Student: Which surface of the target does this antibody Fv cover?

Tutor: It lies across the beta sheet and adjoining loops of small ribosomal subunit protein bS6 from Chloroflexota, reaching its acidic tail. The structures and binding effects we discuss are all computed, not measured.

Student: The target sequence is: MLIQPAPRIRPYELMVVLDPDLSPEQLDQTIERIKGVITSNGGQIQEVIPWGRRRFCYPIRKKMEGHYVLMRAEMPAPATASLERTLRITEEVLRHLLVRLDED

The starting binder is: VH: QVQLVQSGAEVKKPGASVKVSCKAFGYNDLKSQMHWVRQAPGQGLEWVGWIIPELDITNYAQKFQGRVTMTRDTSISTAYMELSRLRSDDTAVYYCARSRGTKPEREIWGQGTMVTVSS VL: DIQMTQSPSSVSASVGDRVTIACRASESVSKALNWYQQRPGKAPQLLIYAASSLRSGVPSRFSGSGSGTDFTLTINSLQPEDFATYYCQQYRSPTFTFGGGTKLEIK

Co-folded model of the target and the binder:
């Protein structure tokens, strides 16, 4: 087994827009699952900020609104690819945007 | 350096619409969040709304809901704010500001656009 | 919307003084609180983010404190260039709000 240098940890912000039809329990479970993807890939959650239900300008997957959740985390760059891939295939996630906070 | 340059001053009559532009120069940053803030003469700052250009998602302050539309053209790195059914108390300097995500540390501001609404 | 209340609305002070400006939120904003400086005729400039973190290039005579609903901006040893209007602003909610401002005038 080769030991590689640890990747640099960087600050990120993740916006997720979740299915409005999730029950409160399903919403919490989805949020915890997303947090788990971050932590299992070497990241650390700093904040989770629910922005509540908000209407879209256009339908997204035939939904007119969604649950907006903002997450701030520190994670190694390789973890971002795993996170993005997982979010794309997670049915409860209508949209996501991952932003690295320490670049212009 | 990233810089925001806004369109020039506008004079409008009540009932008209105005569209203010805000063009970003410098690094290409498709993941920025754009804010619009206004300031009436002699008054404080008032947040109008934000747009996340990459997602085409907006959020407006309640008092502007139904009168404001924020859009973008990512091919020319430009954000727009259109305010309709203008009235005299919409007279203000309108600023755009860009943040990295919602985090304000790397925030930059445009120079402001004076919009005057008078008969 | 989260209402932000600043006090005082204006203050007169001399160069070298220590000035403290208060900001209160109608509900907890945790540490999601900015302080802006606006000089006459200019766009606002961020001084402090996350309640207490100085933006790069901001002089150390500026400091912020607080969490939850009560916040303060302190300017130690006031300088002539600090005469301006100061605003707090919360970003905990997706609907951002500013305080009413505090105008700092030099005697």
């Amino acid at each position: 087994m080769l030991i590689q240098p640890a990747p640099r940890i960087r600050p990120y912000e993740l916006m997720v827009v979740l299915d409005p039809d999730l029950s409160p329990e399903q919403l919490d479970q989805t949020i915890e699952r997303i947090k788990g993807v971050i932590t299992s890939n070497g990241g650390q959650i700093q904040e989770v900020i629910p922005w509540g239900r908000r209407r879209f300008c256009y339908p997204i997957r035939k939904k007119m609104e969604g649950h907006y959740v903002l997450m701030r985390a520190e994670m190694p760059a390789p973890a971002t690819a795993s996170l993005e891939r997982t979010l794309r295939i997670t049915e409860e996630v209508l949209r996501h945007l991952l932003v690295r906070l320490d670049e212009d | 350096q990233v810089q925001l340059v806004q369109s020039g001053a506008e004079v409008k009559k009540p009932g008209a619409s105005v569209k203010v532009s805000c063009k970003a120069f410098g690094y290409n940053d498709l993941k920025s969040q754009m804010h619009w803030v206004r300031q009436a003469p002699g008054q404080g700052l008032e947040w109008v709304g934000w747009i996340i250009p990459e997602l085409d998602i907006t959020n407006y302050a309640q008092k502007f809901q139904g009168r404001v539309t924020m859009t973008r053209d990512t091919s020319i790195s430009t954000a727009y704010m259109e305010l309709s059914r203008l009235r005299s108390d919409d007279t203000a300097v309108y600023y755009c500001a860009r943040s990295r995500g919602t985090k304000p540390e790397r925030e930059i501001w445009g120079q402001g656009t004076m919009v005057t609404v008078s008969s | 919307d989260i209402q932000m209340t600043q006090s005082p609305s204006s203050v007169s002070a001399s160069v070298g003084d220590r000035v403290t400006i208060a900001c209160r939120a109608s509900e907890s904003v945790s540490k999601a609180l900015n302080w802006y400086q606006q000089r006459p005729g200019k766009a606002p400039q961020l001084l402090i983010y996350a309640a207490s973190s100085l933006r790069s290039g901001v002089p150390s005579r500026f400091s912020g404190s607080g969490s939850g609903t009560d916040f303060t901006l302190t300017i130690n040893s006031l300088q002539p260039e600090d005469f301006a209007t100061y605003y707090c602003q919360q970003y905990r909610s997706p609907t951002f709000t500013f305080g009413g401002g505090t105008k700092l005038e030099i005697k």

I'll label binder residues heavy or light, leave target residues unlabelled, and number each chain sequentially. Quick sanity check on light Ala32→Asn: gain, loss, or wash?

Tutor: A large predicted gain. Alanine at this CDR-L1 position has no steady contact, whereas asparagine hydrogen-bonds to Glu47 and Arg72. An amide can both donate and accept, which probably suits this oppositely charged pair. Light Phe96 also meets Trp51. This candidate becomes the parent, the design that further changes build on and are compared with.

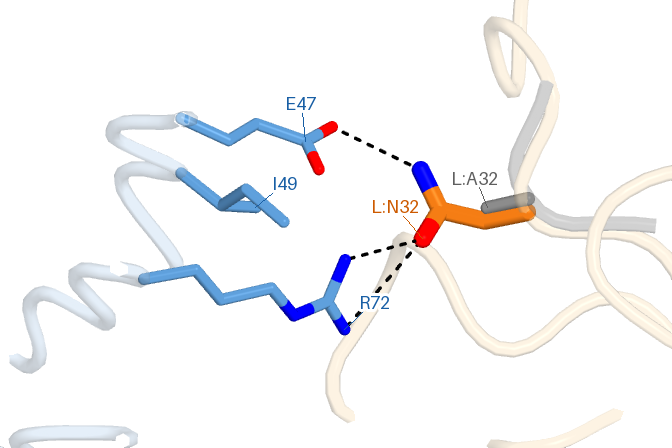
Light Ala32→Asn, with the old side chain gray, the new one orange, and target Glu47, Ile49 and Arg72 blue. These views use one predicted model apiece and draw its polar contacts as dashes; the text goes by what most predictions agree on, which may be fewer bonds.

Student: How does heavy Arg100→Leu look for binding?

Tutor: Poor; predicted binding deteriorates sharply. This CDR-H3 arginine forms a salt bridge with Glu103 and hydrogen-bonds to the backbone of the target's Arg100 and Glu103. Leucine can do neither, and heavy Thr102 also loses its hold on Glu13.

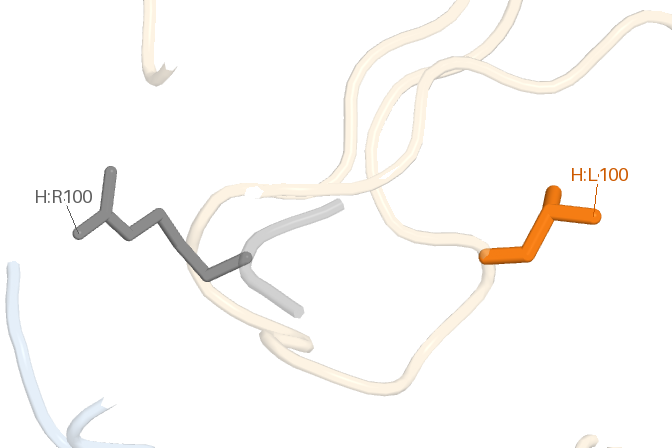
Heavy Arg100→Leu, with the parent overlaid on the candidate's pose.

Student: I'm curious whether heavy Leu55→Phe, heavy Ile57→Leu and light Phe96→His leave the target more firmly bound.

Tutor: No, less firmly, by prediction. In CDR-H2, phenylalanine adds Arg95 and His96 to the Leu97 contact, while leucine keeps Tyr68 and trades Arg95 for Met15. In CDR-L3, histidine gives up Trp51. Losing that aromatic contact may hurt, but the three effects can't be separated.

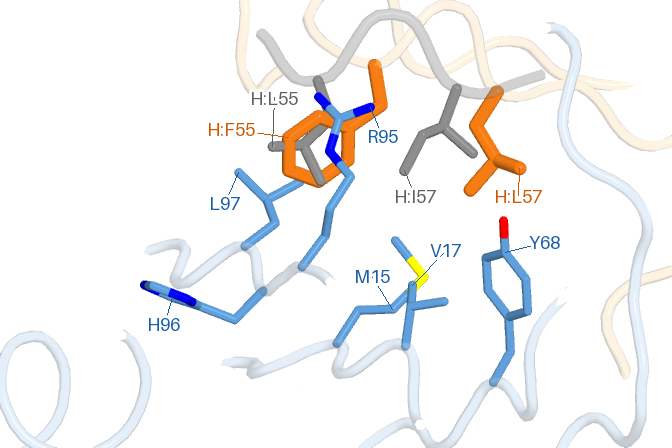
Heavy Leu55→Phe and Ile57→Leu, with target Met15, Tyr68, Arg95, His96 and Leu97.

Student: Is heavy Asp29→Phe a gain, a loss, or a wash?

Tutor: A predicted gain, making this the new parent. Neither side chain at this CDR-H1 position steadily touches the target. Elsewhere, heavy Val2 meets Asp104 and heavy Arg106 meets Glu103, while heavy Arg100 loses its hydrogen bond to Glu103's backbone. These contacts don't clearly explain the result, though removing a negative charge may help against an acidic tail.

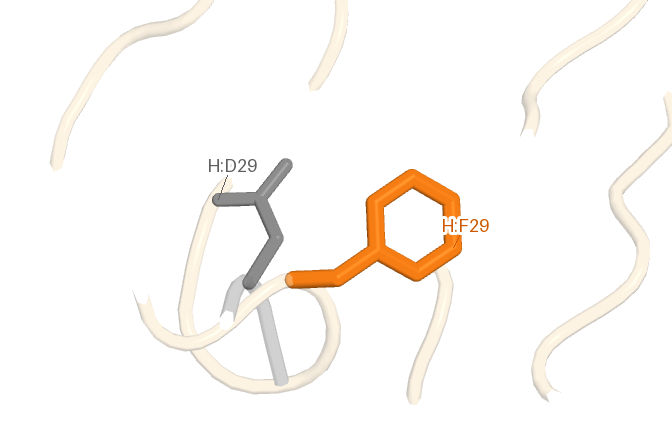
The site of heavy Asp29→Phe.

Student: How does heavy Asn28→Gln look?

Tutor: Unremarkable, with predicted binding about unchanged. Asparagine only grazes Asp104; glutamine rests against it, and their backbones share a hydrogen bond. Other contacts shift both ways, with heavy Lys31 gaining Val99 and heavy Ile52 losing Met15. The parent stays.

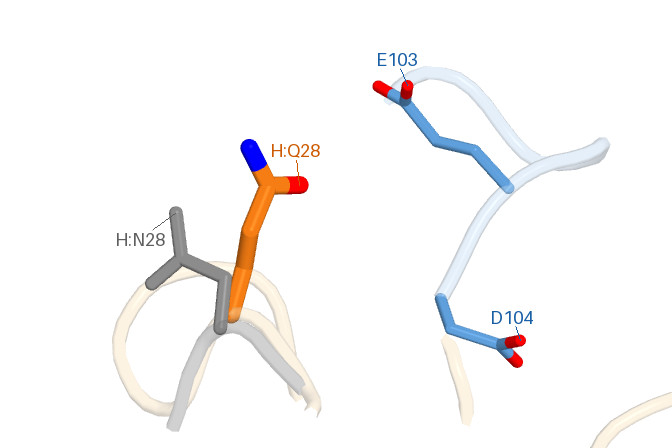
Heavy Asn28→Gln beside target Glu103 and Asp104.

Student: Does heavy Lys31→Phe hold the target more firmly than the parent does?

Tutor: No, far less firmly, according to the prediction. The CDR-H1 lysine lies against Leu97. With phenylalanine, the modelled arrangement is too uncertain to offer a structural explanation.

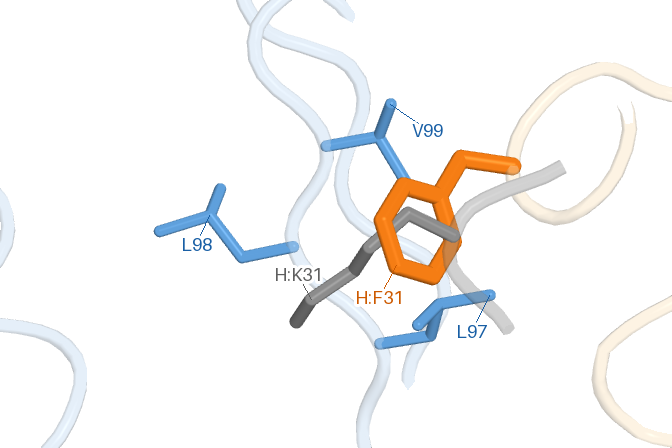
Heavy Lys31→Phe with target Leu97, Leu98 and Val99.

Student: Quick check on heavy Arg106→Ile: gain, loss, or wash?

Tutor: A large computed loss. This CDR-H3 arginine hydrogen-bonds to Asp102's backbone, touches Glu103 and forms a salt bridge with Asp104. Isoleucine keeps none of that, and heavy Val2 and Tyr27 lose Asp104 too. The tail seems to need a long, positively charged partner here.

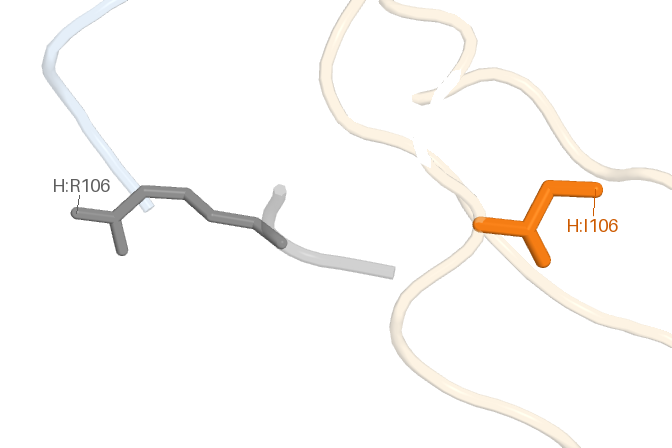
Heavy Arg106→Ile, with the parent overlaid on the candidate's pose.

Student: How do heavy Tyr27→Arg, heavy Asn28→Tyr and light Pro94→Tyr look together?

Tutor: Poor; modelled binding weakens. Heavy Tyr27 rests against Asp104, which its replacement hardly reaches. Heavy Tyr28 adds a hydrogen bond to Glu103, and light Tyr94 adds one to Arg54 while staying against Trp51. However, heavy Arg98 loses its salt bridge with Asp104. Losses around the tail may outweigh the new bonds, though no single change can be blamed.

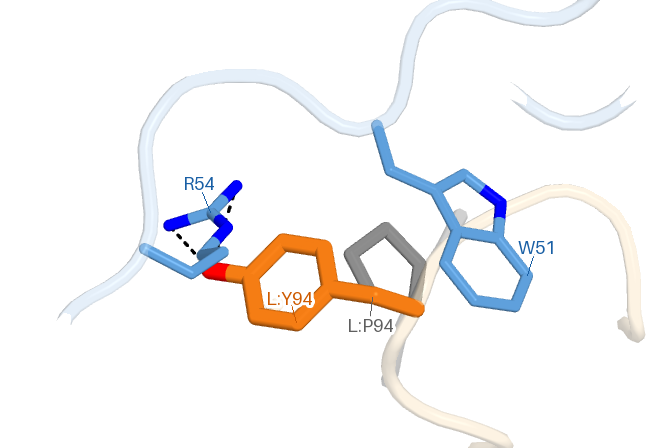
Light Pro94→Tyr beside target Trp51 and Arg54.

Student: I wonder whether light Ser93→Met gives a firmer hold than the parent's.

Tutor: No, a weaker one is expected. Both residues merely brush Trp51 from CDR-L3, but light Phe96 loses Trp51 and heavy Ile52 loses Met15. The longer side chain may unsettle nearby packing without adding any of its own.

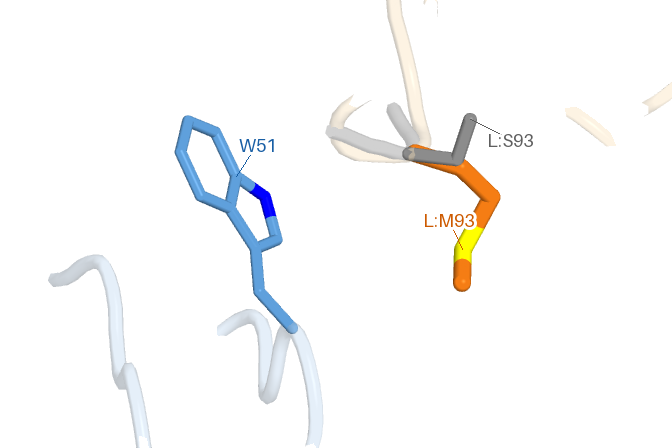
Light Ser93→Met beside target Trp51.

Student: Heavy Gln33→Tyr with light Ser93→Gly and Pro94→Ala: gain, loss, or wash?

Tutor: A predicted gain, and all three carry forward into the new parent. The CDR-H1 tyrosine lies against Trp51, where glutamine has no steady contact. Glycine still just skims Trp51, and alanine keeps proline's contacts with Trp51 and Arg54. Among other shifts, heavy Arg100 regains its bond to Glu103's backbone and heavy Tyr27 loses Asp104. Another aromatic ring against the tryptophan plausibly helps, but so might a more flexible CDR-L3.

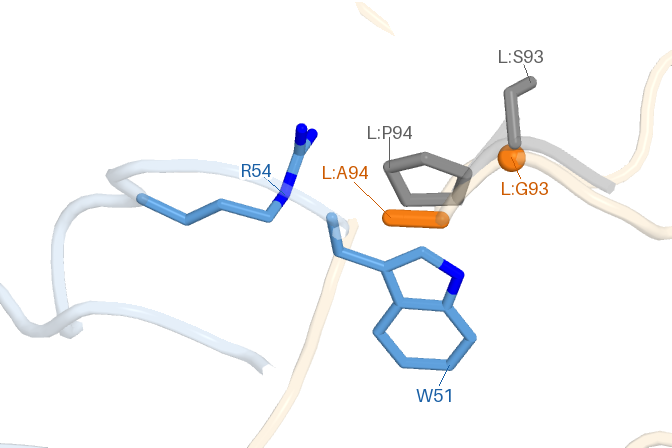
Light Pro94→Ala and Ser93→Gly with target Trp51 and Arg54.

Student: How does heavy Arg100→Gly look for binding?

Tutor: Poor; computed binding falls steeply. Glycine scarcely reaches Leu101, and arginine's salt bridge and bonds to the target backbone vanish. Heavy Lys103 and Arg106 gain tail contacts, apparently without compensating. Since leucine also fares badly, arginine's charge and hydrogen bonding probably matter more than bulk alone.

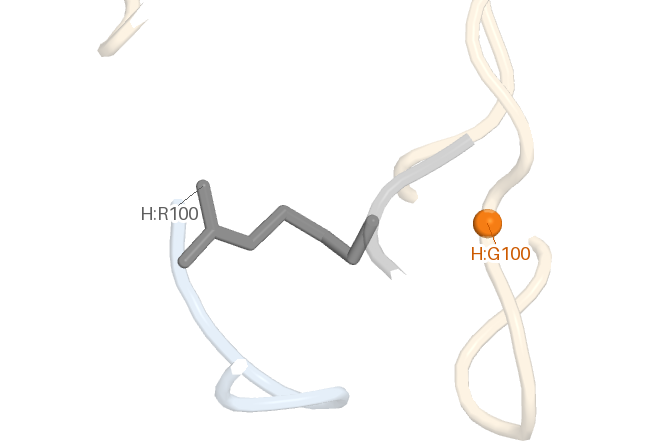
Heavy Arg100→Gly, with the parent overlaid on the candidate's pose.

Student: Would heavy Leu30→His, heavy Ile52→Trp and light Tyr91→Gln leave the target more firmly bound?

Tutor: No, much less firmly in the prediction. Histidine loses a faint contact with Leu97, tryptophan keeps Leu97 and adds Val99, and glutamine grazes Arg72 as tyrosine does. Meanwhile, heavy Tyr33 loses Trp51 and heavy Asp56 loses a hydrogen bond to Tyr58. The bulky tryptophan might displace its neighbours, but this candidate doesn't isolate it.

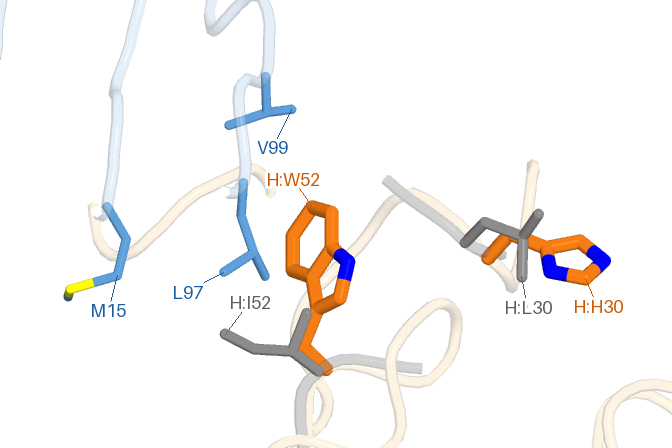
Heavy Ile52→Trp and Leu30→His with target Met15, Leu97 and Val99.

Student: Gain, loss, or wash for heavy Lys31→Val, Thr102→Lys and Arg106→Gln?

Tutor: A large predicted loss. Valine touches Leu97 instead of Val99. The CDR-H3 threonine hydrogen-bonds to Glu13 and Arg72 and nestles against Trp51 and Leu70; lysine exchanges all that for a salt bridge with Glu74. Glutamine touches Asp104 but lacks arginine's salt bridge and its bond to Asp102. Both CDR-H3 changes are plausible causes, in unknown proportions.

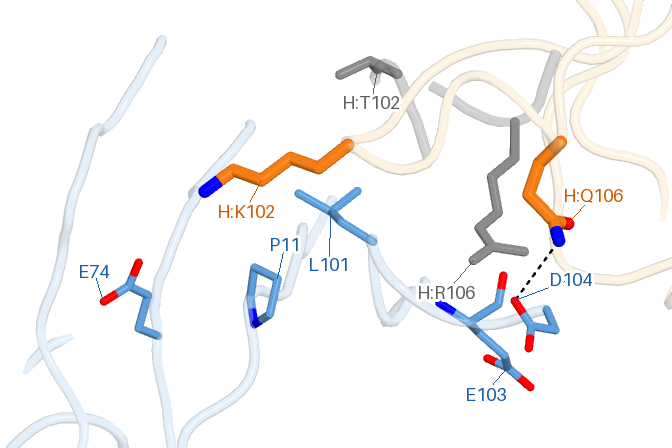
Heavy Thr102→Lys and Arg106→Gln with target Glu74, Leu101, Glu103 and Asp104, the parent overlaid on the candidate's pose.

Student: How does binding look with heavy Leu55→Ile?

Tutor: Unremarkable; it is predicted to stay about the same. Both isomers sit against Arg95 and His96. Surrounding contacts come and go: heavy Ile52 gains Met15, for instance, while heavy Tyr33 loses Trp51. Either branching pattern seems acceptable, and the parent is kept.

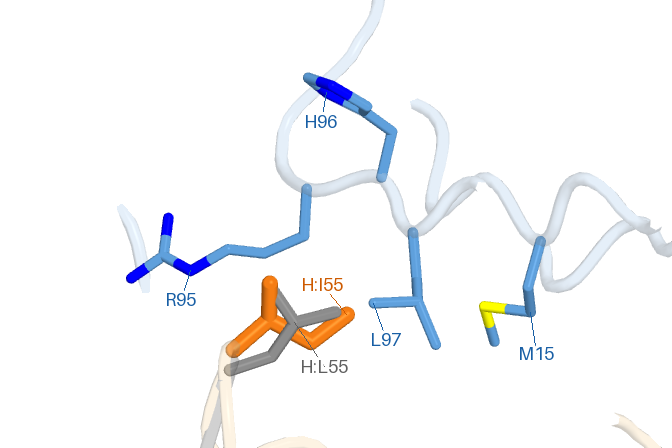
Heavy Leu55→Ile with target Met15, Arg95, His96 and Leu97.

Student: I'm curious whether heavy Thr102→Arg grips the target more firmly than the parent.

Tutor: No, the predicted grip is far weaker. The hydrogen bond from its backbone to Glu13 survives, but threonine's side-chain bonds and close packing go, and a positive charge now sits near Arg72. Together with the lysine candidate, this suggests a site suited to a small polar residue.

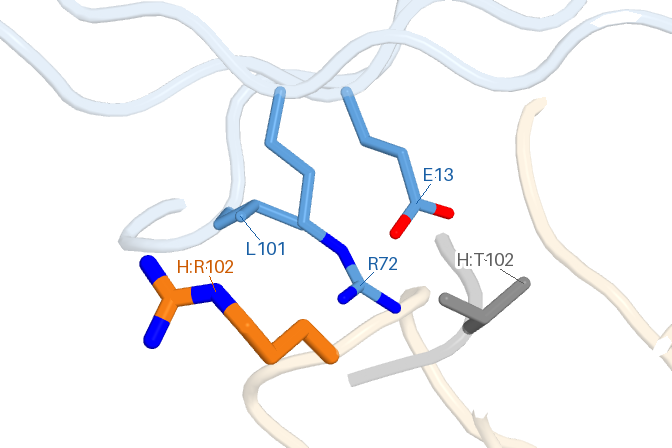
Heavy Thr102→Arg with target Glu13, Arg72 and Leu101.

Student: Which candidate ranks highest overall?

Tutor: The one combining heavy Asp29→Phe and Gln33→Tyr with light Ala32→Asn, Ser93→Gly and Pro94→Ala. Its predicted binding is far better than the starting design's, and its interface is confidently modelled.

Its sequence is: VH: QVQLVQSGAEVKKPGASVKVSCKAFGYNFLKSYMHWVRQAPGQGLEWVGWIIPELDITNYAQKFQGRVTMTRDTSISTAYMELSRLRSDDTAVYYCARSRGTKPEREIWGQGTMVTVSS VL: DIQMTQSPSSVSASVGDRVTIACRASESVSKNLNWYQQRPGKAPQLLIYAASSLRSGVPSRFSGSGSGTDFTLTINSLQPEDFATYYCQQYRGATFTFGGGTKLEIK

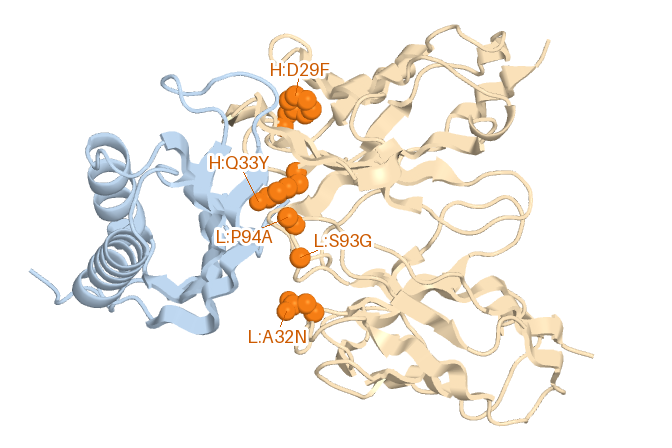
The whole final complex, with the target pale blue, the binder pale orange, and side chains that differ from the start as orange spheres.

Student: So what does this target want from a binder?

Tutor: The predictions favor arginines at heavy 100 and 106, pairing with the acidic tail and hydrogen-bonding to its backbone. On the sheet, they favor compact, neutral polar residues: heavy Thr102 for Glu13 and Arg72, and light Asn32 for Glu47 and Arg72.

Around Trp51, the favored design has aromatic heavy Tyr33 and Trp50, with small residues at light 93 and 94, although the changes there are supported only as a group. Aliphatic side chains at heavy 52, 55 and 57 cover Tyr68 and Arg95 through Leu97. Phenylalanine is preferred to aspartate at heavy 29, for uncertain reasons.

The predictions argue against removing either of those arginines, putting a long positive side chain at heavy 102, or using phenylalanine at heavy 31 or methionine at light 93. Be wary, too, of larger residues that add local contacts while established ones disappear elsewhere.